Student: What is the target?

Tutor: It is the phosphocarrier protein HPr from an unclassified Lachnospiraceae bacterium. The site is a helical face bordered by loops and strands.

Student: The target sequence is: MRQFDFNITSEIGMHARPAAGVAREAERYKSKISITHDDITLNGKSIIGLVALKARFGDDLTITIDGPDEDEAEKGMRKALKENLG

The starting nanobody, numbered sequentially along its chain, is: EVQLLESGGGLVQPGGSLRLSCAASGRTVSDFFMGWFRQAPGKGREFVATIFDSEDNTYYGDSVKGRFTISRDNSKNTAYLQMNSLRAEDTAVYYCAAYDPRNPDSANGGEFQYWGQGTQVTVSS

Predicted structure:
């Protein structure tokens, strides 16, 4: 299991387009990927769940990855989060 | 209890247009993220479109982007799917769906919570 934090620096936050980018990367992996904001944890592979987190500029996310490809998934997710929410 | 009822399906020629409606009852459509899905015979359910918390916060499946438009009218408590430039490949049962972002699911959730019964769209010469 891997877990890390990410701070949102995008002014628009978790909008549909950035959420789609994050979810698309997450879908590449067999691992279960969860994203937590303000004690609400949702499926990192779900665009509607990601938008429903209502995460905004300056908010912190916690990413939890658990599965057979978790090392590769962490690297990919860190990059996707920076590209879409950074 | 939330109920969704689709209407507006039918038979249409290729290149034609059709507007589907999804009437909500029990709660206002403005409370939800609204979505459309479709299922052709022998295939899995395919994502078509979602409208989130504003009119410009939308997302479309690649196969329909530029041809279909999702919208809602809060005064009629109804979501719409405007389908233009229809093709034979658009033939499917179309389902309306709703997700309540004020009551989000756990990490195993994040899926639409309420579903209509579907309306048939057939695109044929």
């Amino acid at each position: 299991m891997r877990q890390f934090d990410f701070n949102i620096t995008s002014e628009i936050g978790m909008h549909a387009r950035p959420a789609a980018g994050v979810a698309r990367e997450a879908e590449r992996y067999k691992s279960k990927i969860s994203i937590t904001h303000d004690d609400i944890t949702l499926n990192g592979k779900s665009i509607i769940g990601l938008v429903a987190l209502k995460a905004r500029f300056g908010d912190d996310l916690t990413i939890t990855i658990d599965g057979p490809d978790e090392d590769e998934a962490e690297k990919g997710m860190r990059k996707a989060l920076k590209e879409n929410l950074g | 209890e939330v109920q969704l009822l689709e209407s507006g399906g039918g038979l249409v020629q290729p290149g034609g247009s059709l507007r589907l409606s999804c009437a909500a009852s029990g709660r206002t459509v403005s409370d939800f993220f609204m979505g459309w899905f479709r299922q052709a015979p022998g295939k899995g359910r395919e994502f078509v479109a979602t409208i989130f918390d504003s009119e410009d916060n939308t997302y479309y499946g690649d196969s329909v982007k530029g041809r279909f438009t999702i919208s809602r009218d809060n005064s009629k408590n109804t979501a719409y799917l405007q389908m233009n430039s229809l093709r034979a490949e658009d033939t499917a049962v179309y389902y309306c769906a709703a997700y309540d972002p004020r009551n989000p699911d756990s990490a195993n959730g994040g899926e639409f919570q309420y579903w209509g019964q579907g309306t048939q769209v057939t695109v044929s010469s």

Tutor: Every structure and binding outcome here is a computed prediction rather than a measurement.

Student: Say we engineer N57V into the binder's CDR2. Predicted gain, loss, or no real change in binding?

Tutor: A predicted loss. N57 packs against target H15 and hydrogen-bonds to it and to the A16 backbone. Valine's side chain cannot make those bonds, which may be why no reliable pose emerges.

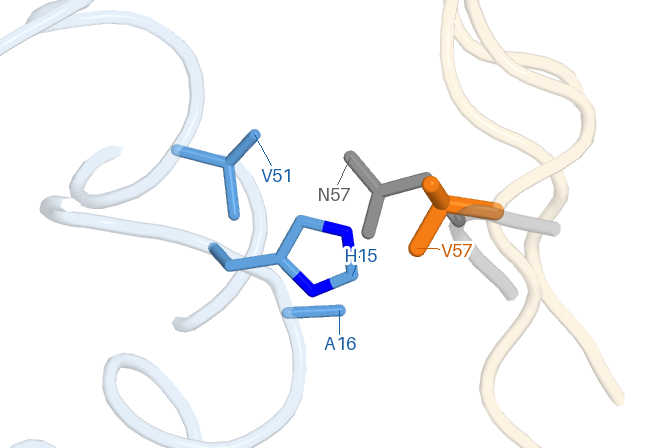
N57V overlaid on the earlier pose near target H15 and A16, with the old side chain gray, the new one orange and target residues blue. Throughout, dashed lines are the polar contacts of just the one model drawn; the text counts only contacts that most of the models share.

Student: Do T50F, F52L and F112L together weaken or strengthen the predicted grip?

Tutor: They weaken it greatly, leaving the modelled pose uncertain. Binder F52 covers target A16, I48 and V51, while F112 rests on I48 and T50 grazes it. Losing two rings or crowding position 50 could each be responsible.

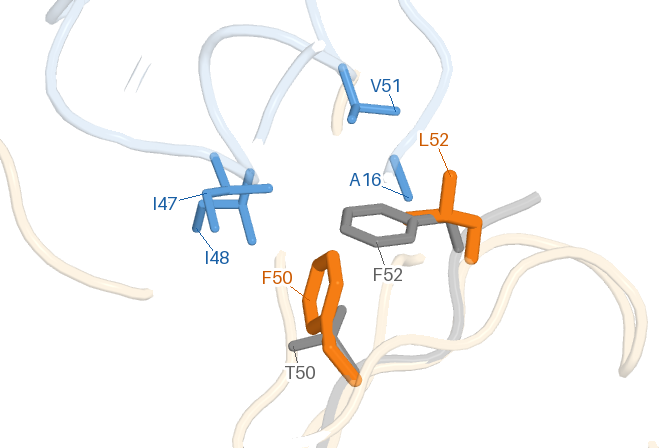
F52L and T50F overlaid on the earlier pose, by target A16, I47, I48 and V51.

Student: Does the F33Y, Y99N, P104N variant lose or gain predicted affinity?

Tutor: Neither, so the starting design remains the current lead. In CDR1, Y33 keeps target V51 and A52 and adds I48. In CDR3, N99 keeps I48 but gives up A52, N104 loosens from L42, and binder S106 gains packing and a backbone hydrogen bond with target T41. These shifts may cancel.

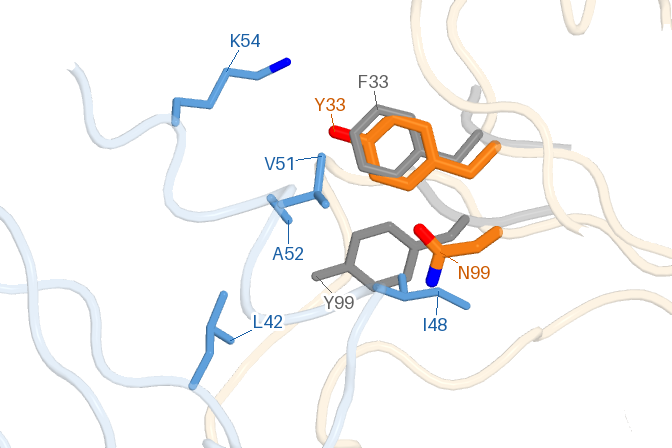
F33Y and Y99N beside target I48, V51 and A52.

Student: What do F52M and A107S do to predicted binding?

Tutor: They weaken it sharply, with no dependable pose. Binder A107 only brushes target L42, so the likelier cause is a flexible methionine replacing the flat ring over A16, I48 and V51.

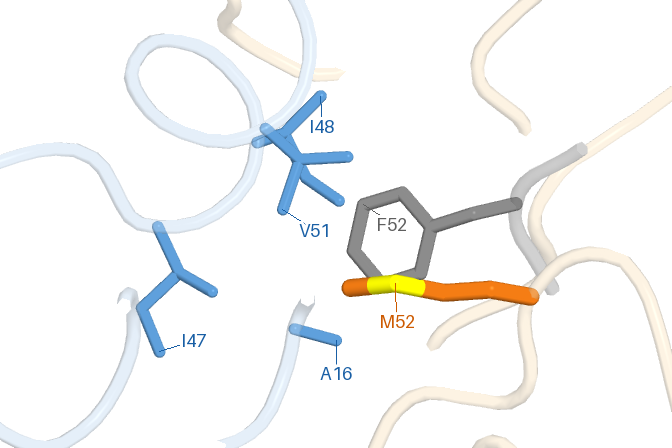
F52M beside target A16, I47, I48 and V51.

Student: Would N57D, S106E and G110D count as affinity-maturing in the prediction?

Tutor: Yes, predicted affinity improves, and this becomes the current lead. D57 preserves asparagine's contacts with target H15 and A16. E106, like serine, only skims the strand around T41, and D110 packs on S46 where glycine made a backbone hydrogen bond. Elsewhere, binder D53 gains a salt bridge to target K54, and binder P101 packs on that lysine. No single replacement can be credited.

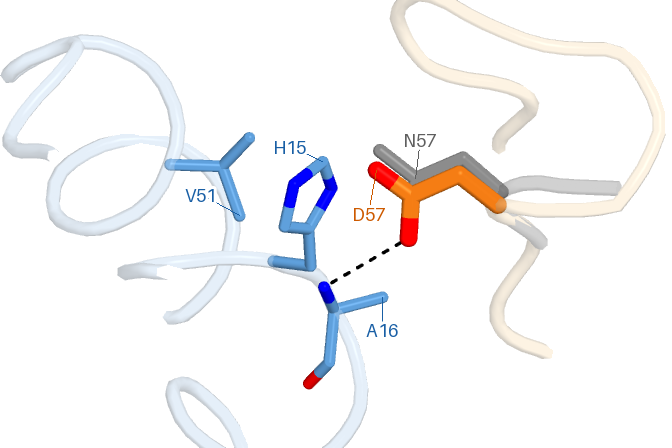
N57D beside target H15, A16 and V51.

Student: Say we add Y99W, P104A and E106S. Gain, loss, or no real change in modelled binding?

Tutor: A modelled loss. W99 still covers target I48 and A52, but A104 eases off L42, and S106 remains peripheral. Binder F33 picks up I48, while P101 loses A52 and K54. Perhaps the larger ring displaces CDR3, though it is not tested alone.

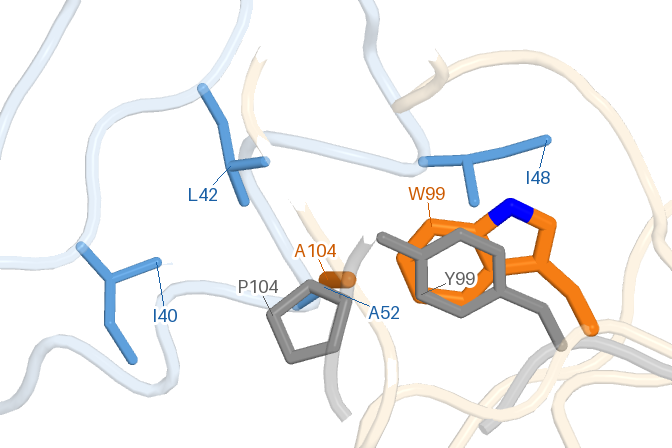
Y99W and P104A near target L42, I48 and A52.

Student: Does M34I weaken or strengthen the predicted grip?

Tutor: Neither, it is essentially unchanged, and M34 stays. Neither side chain makes lasting contact with the target from this CDR1 position.

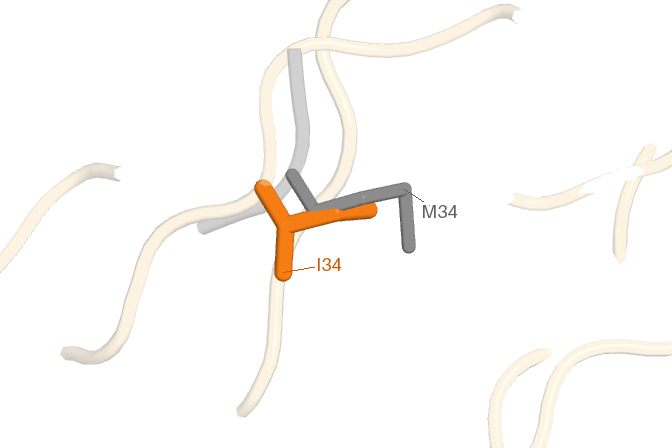
M34I, with no target residue close enough to draw.

Student: Does Y99T lose or gain predicted affinity against the current lead?

Tutor: It loses affinity in the prediction. Tyrosine lies against target I48 and A52, whereas threonine hardly reaches I48. Binder P101 also leaves target K54, although F33 gains I48. The short, branched side chain probably fills this spot poorly.

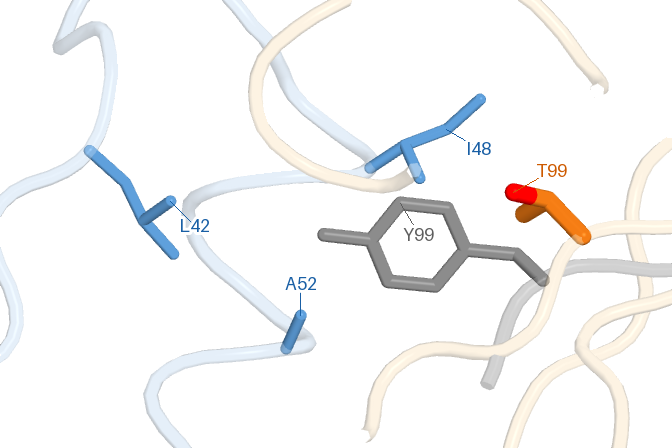
Y99T near target L42, I48 and A52.

Student: What do D53E, Y59P and E106Q do to modelled binding?

Tutor: They weaken it greatly. E53 keeps the salt bridge to target K54, but Q106 loses its light contacts. P59 touches A16 in place of tyrosine's A20 and I47, and binder D57 shifts its packing from H15 to A16. Proline may both remove useful surface and distort CDR2.

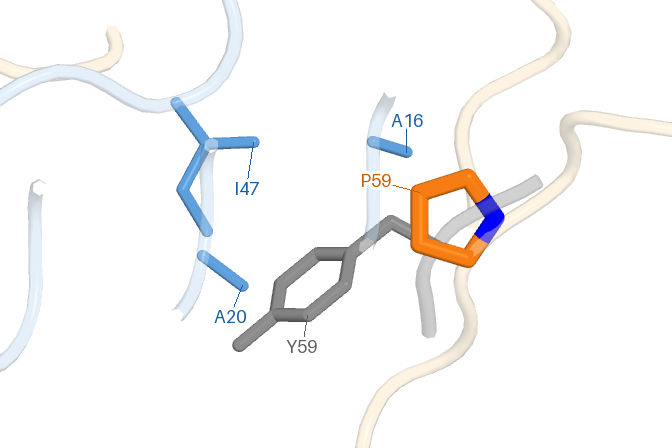
Y59P near target A16, A20 and I47.

Student: Would F33A be predicted to mature affinity?

Tutor: No, predicted affinity erodes severely, and no reliable pose remains. F33 lies on target V51 and A52, and a methyl group presumably leaves that hydrophobic patch uncovered.

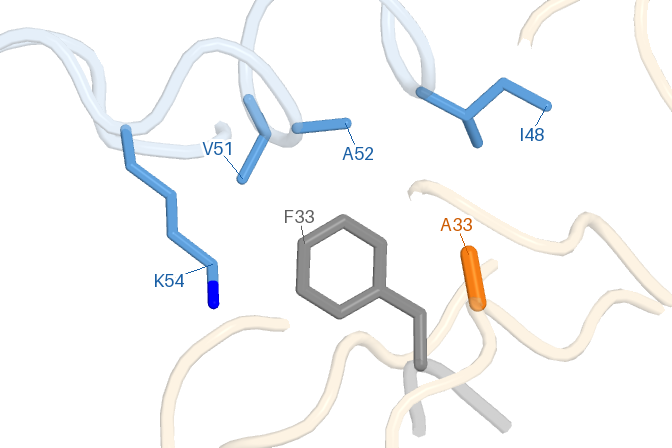
F33A near target I48, V51, A52 and K54.

Student: Say we introduce F33E with D110H. Predicted gain, loss, or no real change?

Tutor: A large predicted loss, with the pose unresolved. Glutamate brings charge to the nonpolar V51 and A52 of the target, probably a poor match. Histidine also replaces the aspartate against target S46, so the blame may be shared.

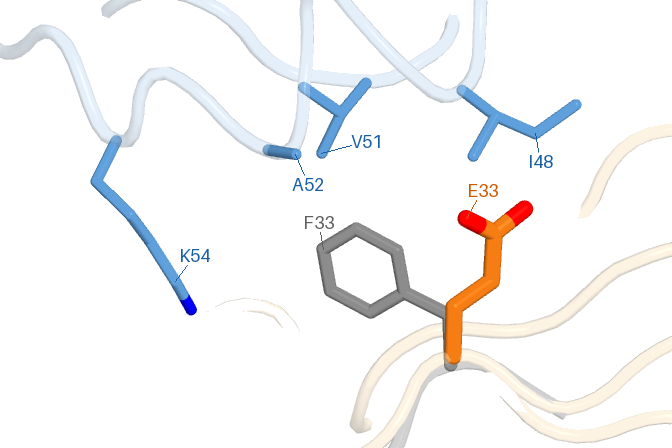
F33E overlaid on the earlier pose, near target I48, V51, A52 and K54.

Student: Does P104A alone weaken or strengthen the modelled grip?

Tutor: It strengthens it in the prediction, and A104 joins the current lead. Both proline and alanine pack on target L42, so contacts do not explain the gain. It does suggest that the earlier loss with Y99W and E106S owed more to those companions.

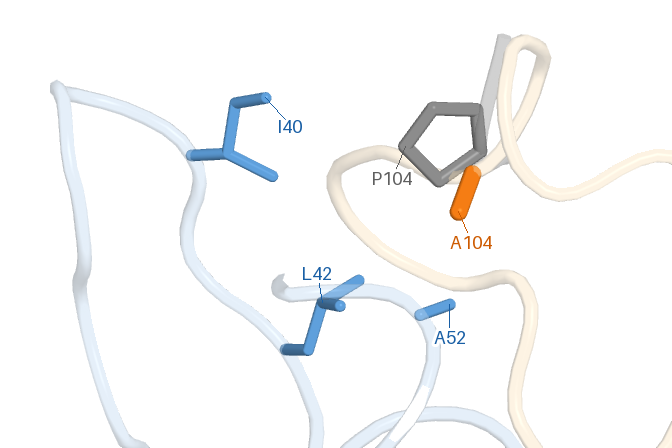
P104A near target I40, L42 and A52.

Student: Does Y99F lose or gain predicted affinity?

Tutor: Neither, and Y99 stays. Phenylalanine holds on to target I48 while letting go of A52, so the hydroxyl and that second contact appear dispensable.

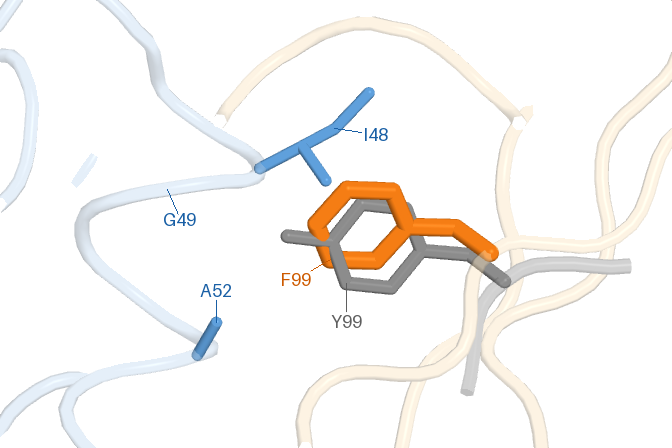
Y99F near target I48, G49 and A52.

Student: What do D53Y and Y99K do to predicted binding?

Tutor: They strengthen it, and both enter the current lead. Y53 trades the salt bridge for packing on target V51 and K54 and a hydrogen bond to the A52 backbone. K99 loses A52 but keeps I48, plausibly through its hydrocarbon stem. Binder E106 gains target N43, while Y59 leaves A20 and P101 leaves K54. Wider coverage by Y53 could explain the gain, but the pair is not separated.

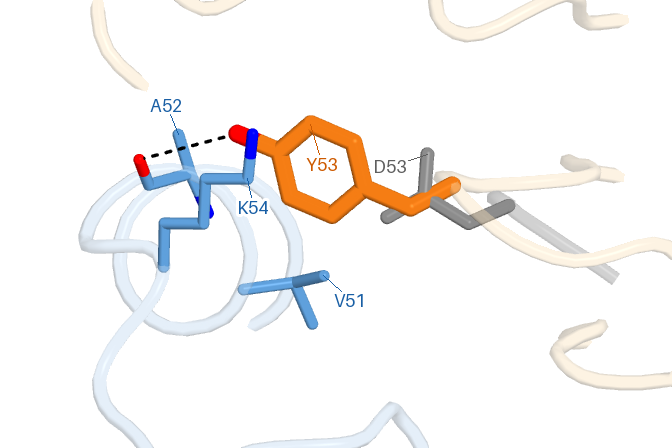
D53Y beside target V51, A52 and K54.

Student: Would F52M, Y53W and D57E be affinity-maturing, as modelled?

Tutor: No, modelled affinity falls steeply, and the pose is uncertain. The ring over target A16, I48 and V51 goes, the tyrosine by K54 becomes bulkier, and the acid at H15 lengthens. Any could matter, though every variant lacking binder F52 fares badly.

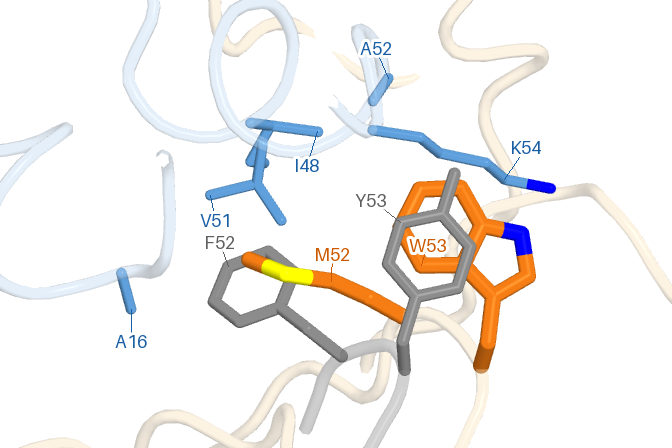
F52M and Y53W near target A16, I48, V51, A52 and K54.

Student: Say we put in D105W and D110S. Gain, loss, or no real change in predicted binding?

Tutor: A large predicted loss. D105 grazes target T41 and L42, and tryptophan finds no lasting contact. In the current lead D110 hydrogen-bonds to target S46, which serine only brushes. Binder Y59 regains A20, but E106 loses its salt bridge to target K32, its hydrogen bond to S34 and its packing on L42. CDR3 seems to hold these contacts as a unit.

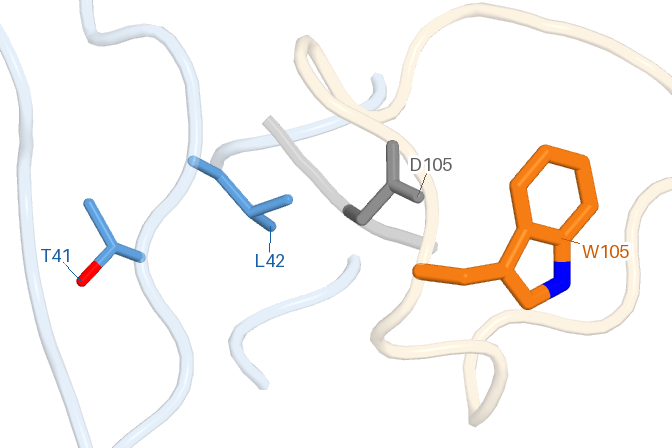
D105W near target T41 and L42.

Student: Do Y53D, D57N and E106S weaken or strengthen the predicted grip?

Tutor: They weaken it greatly. N57 retains target H15 and A16, but D53 makes no lasting contact, and S106 gives up K32, S34 and N43 and hardly meets L42. Binder A104 also loses L42, and D110 its hydrogen bond to S46. Positions 53 and 106 are therefore the likelier causes.

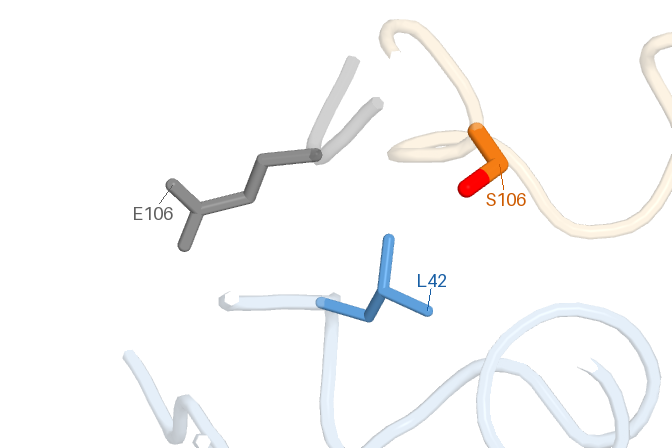
E106S near target L42, with the old binder overlaid on the new pose.

Student: Does Y53P lose or gain predicted affinity?

Tutor: It loses a great deal in the prediction, with no dependable pose. Proline cannot reproduce tyrosine's reach to target V51, A52 and K54, and it may also strain the CDR2 backbone.

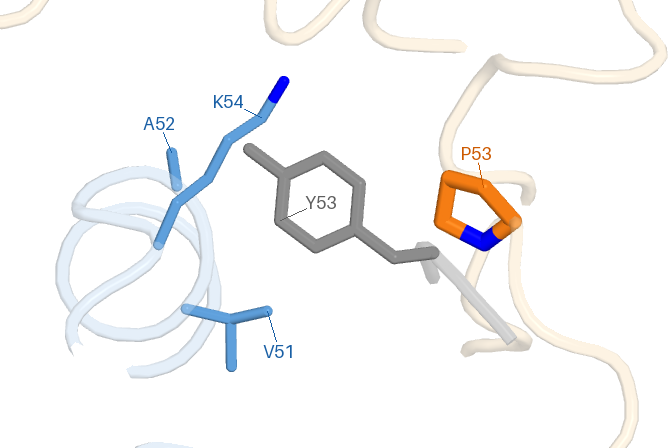
Y53P near target V51, A52 and K54.

Student: What do Y53S, D57N and F112Y do to modelled binding?

Tutor: They weaken it sharply, leaving the pose unresolved. Serine removes the ring against target V51 and K54, and F112Y adds a hydroxyl to the ring on I48. Asparagine at 57 engages H15 in other designs, so it is the least likely cause.

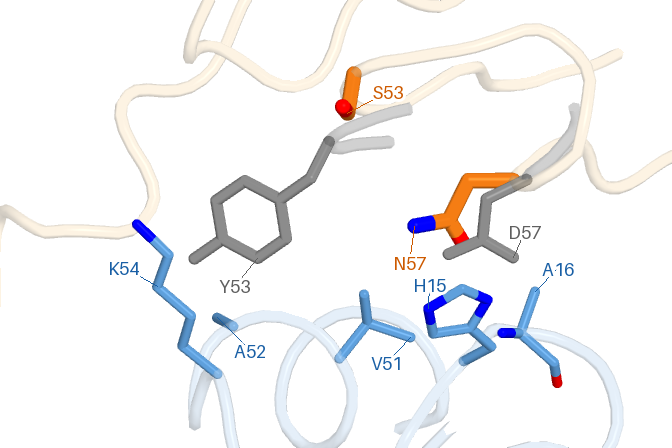
D57N and Y53S overlaid on the earlier pose, near target H15, A16, V51, A52 and K54.

Student: Which design comes out best overall?

Tutor: The one carrying D53Y, N57D, Y99K, P104A, S106E and G110D. It is predicted to bind far better than the start, with a confidently modelled interface.

Its sequence is: EVQLLESGGGLVQPGGSLRLSCAASGRTVSDFFMGWFRQAPGKGREFVATIFYSEDDTYYGDSVKGRFTISRDNSKNTAYLQMNSLRAEDTAVYYCAAKDPRNADEANGDEFQYWGQGTQVTVSS

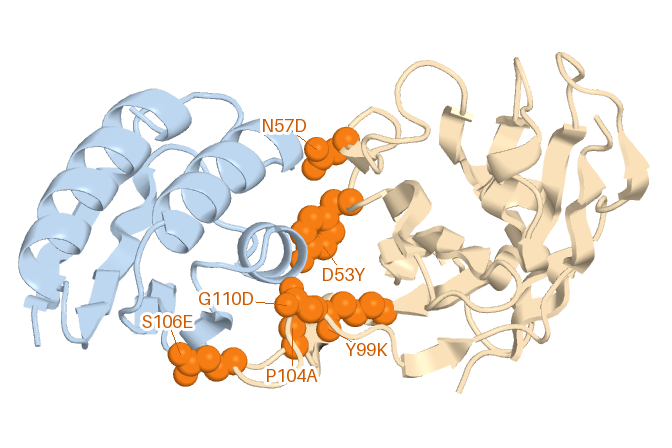
The final complex, with the target pale blue, the binder pale orange and side chains that differ from the start as orange spheres.

Student: What does this target want from a binder?

Tutor: The predictions favor aromatic cover for its hydrophobic I48, V51 and A52, supplied by binder F33, F52 and F112, with Y53 extending to target K54 and Y59 resting on I47. Binder position 99 accepts tyrosine, phenylalanine or, alongside Y53, lysine against I48, but fares worse with threonine. At 104, alanine is preferred to proline against target L42.

Around the rim they favor polar partners: aspartate or asparagine at 57 for target H15 and the A16 backbone, glutamate at 106 for K32 and S34, and aspartate at 110 for S46, though the evidence for these acids comes from combined replacements. The predictions argue against alanine at 33, valine at 57 and proline at 53. Less certainly, they also disfavor charge at 33, losing the ring at 52, proline at 59 and tryptophan at 105.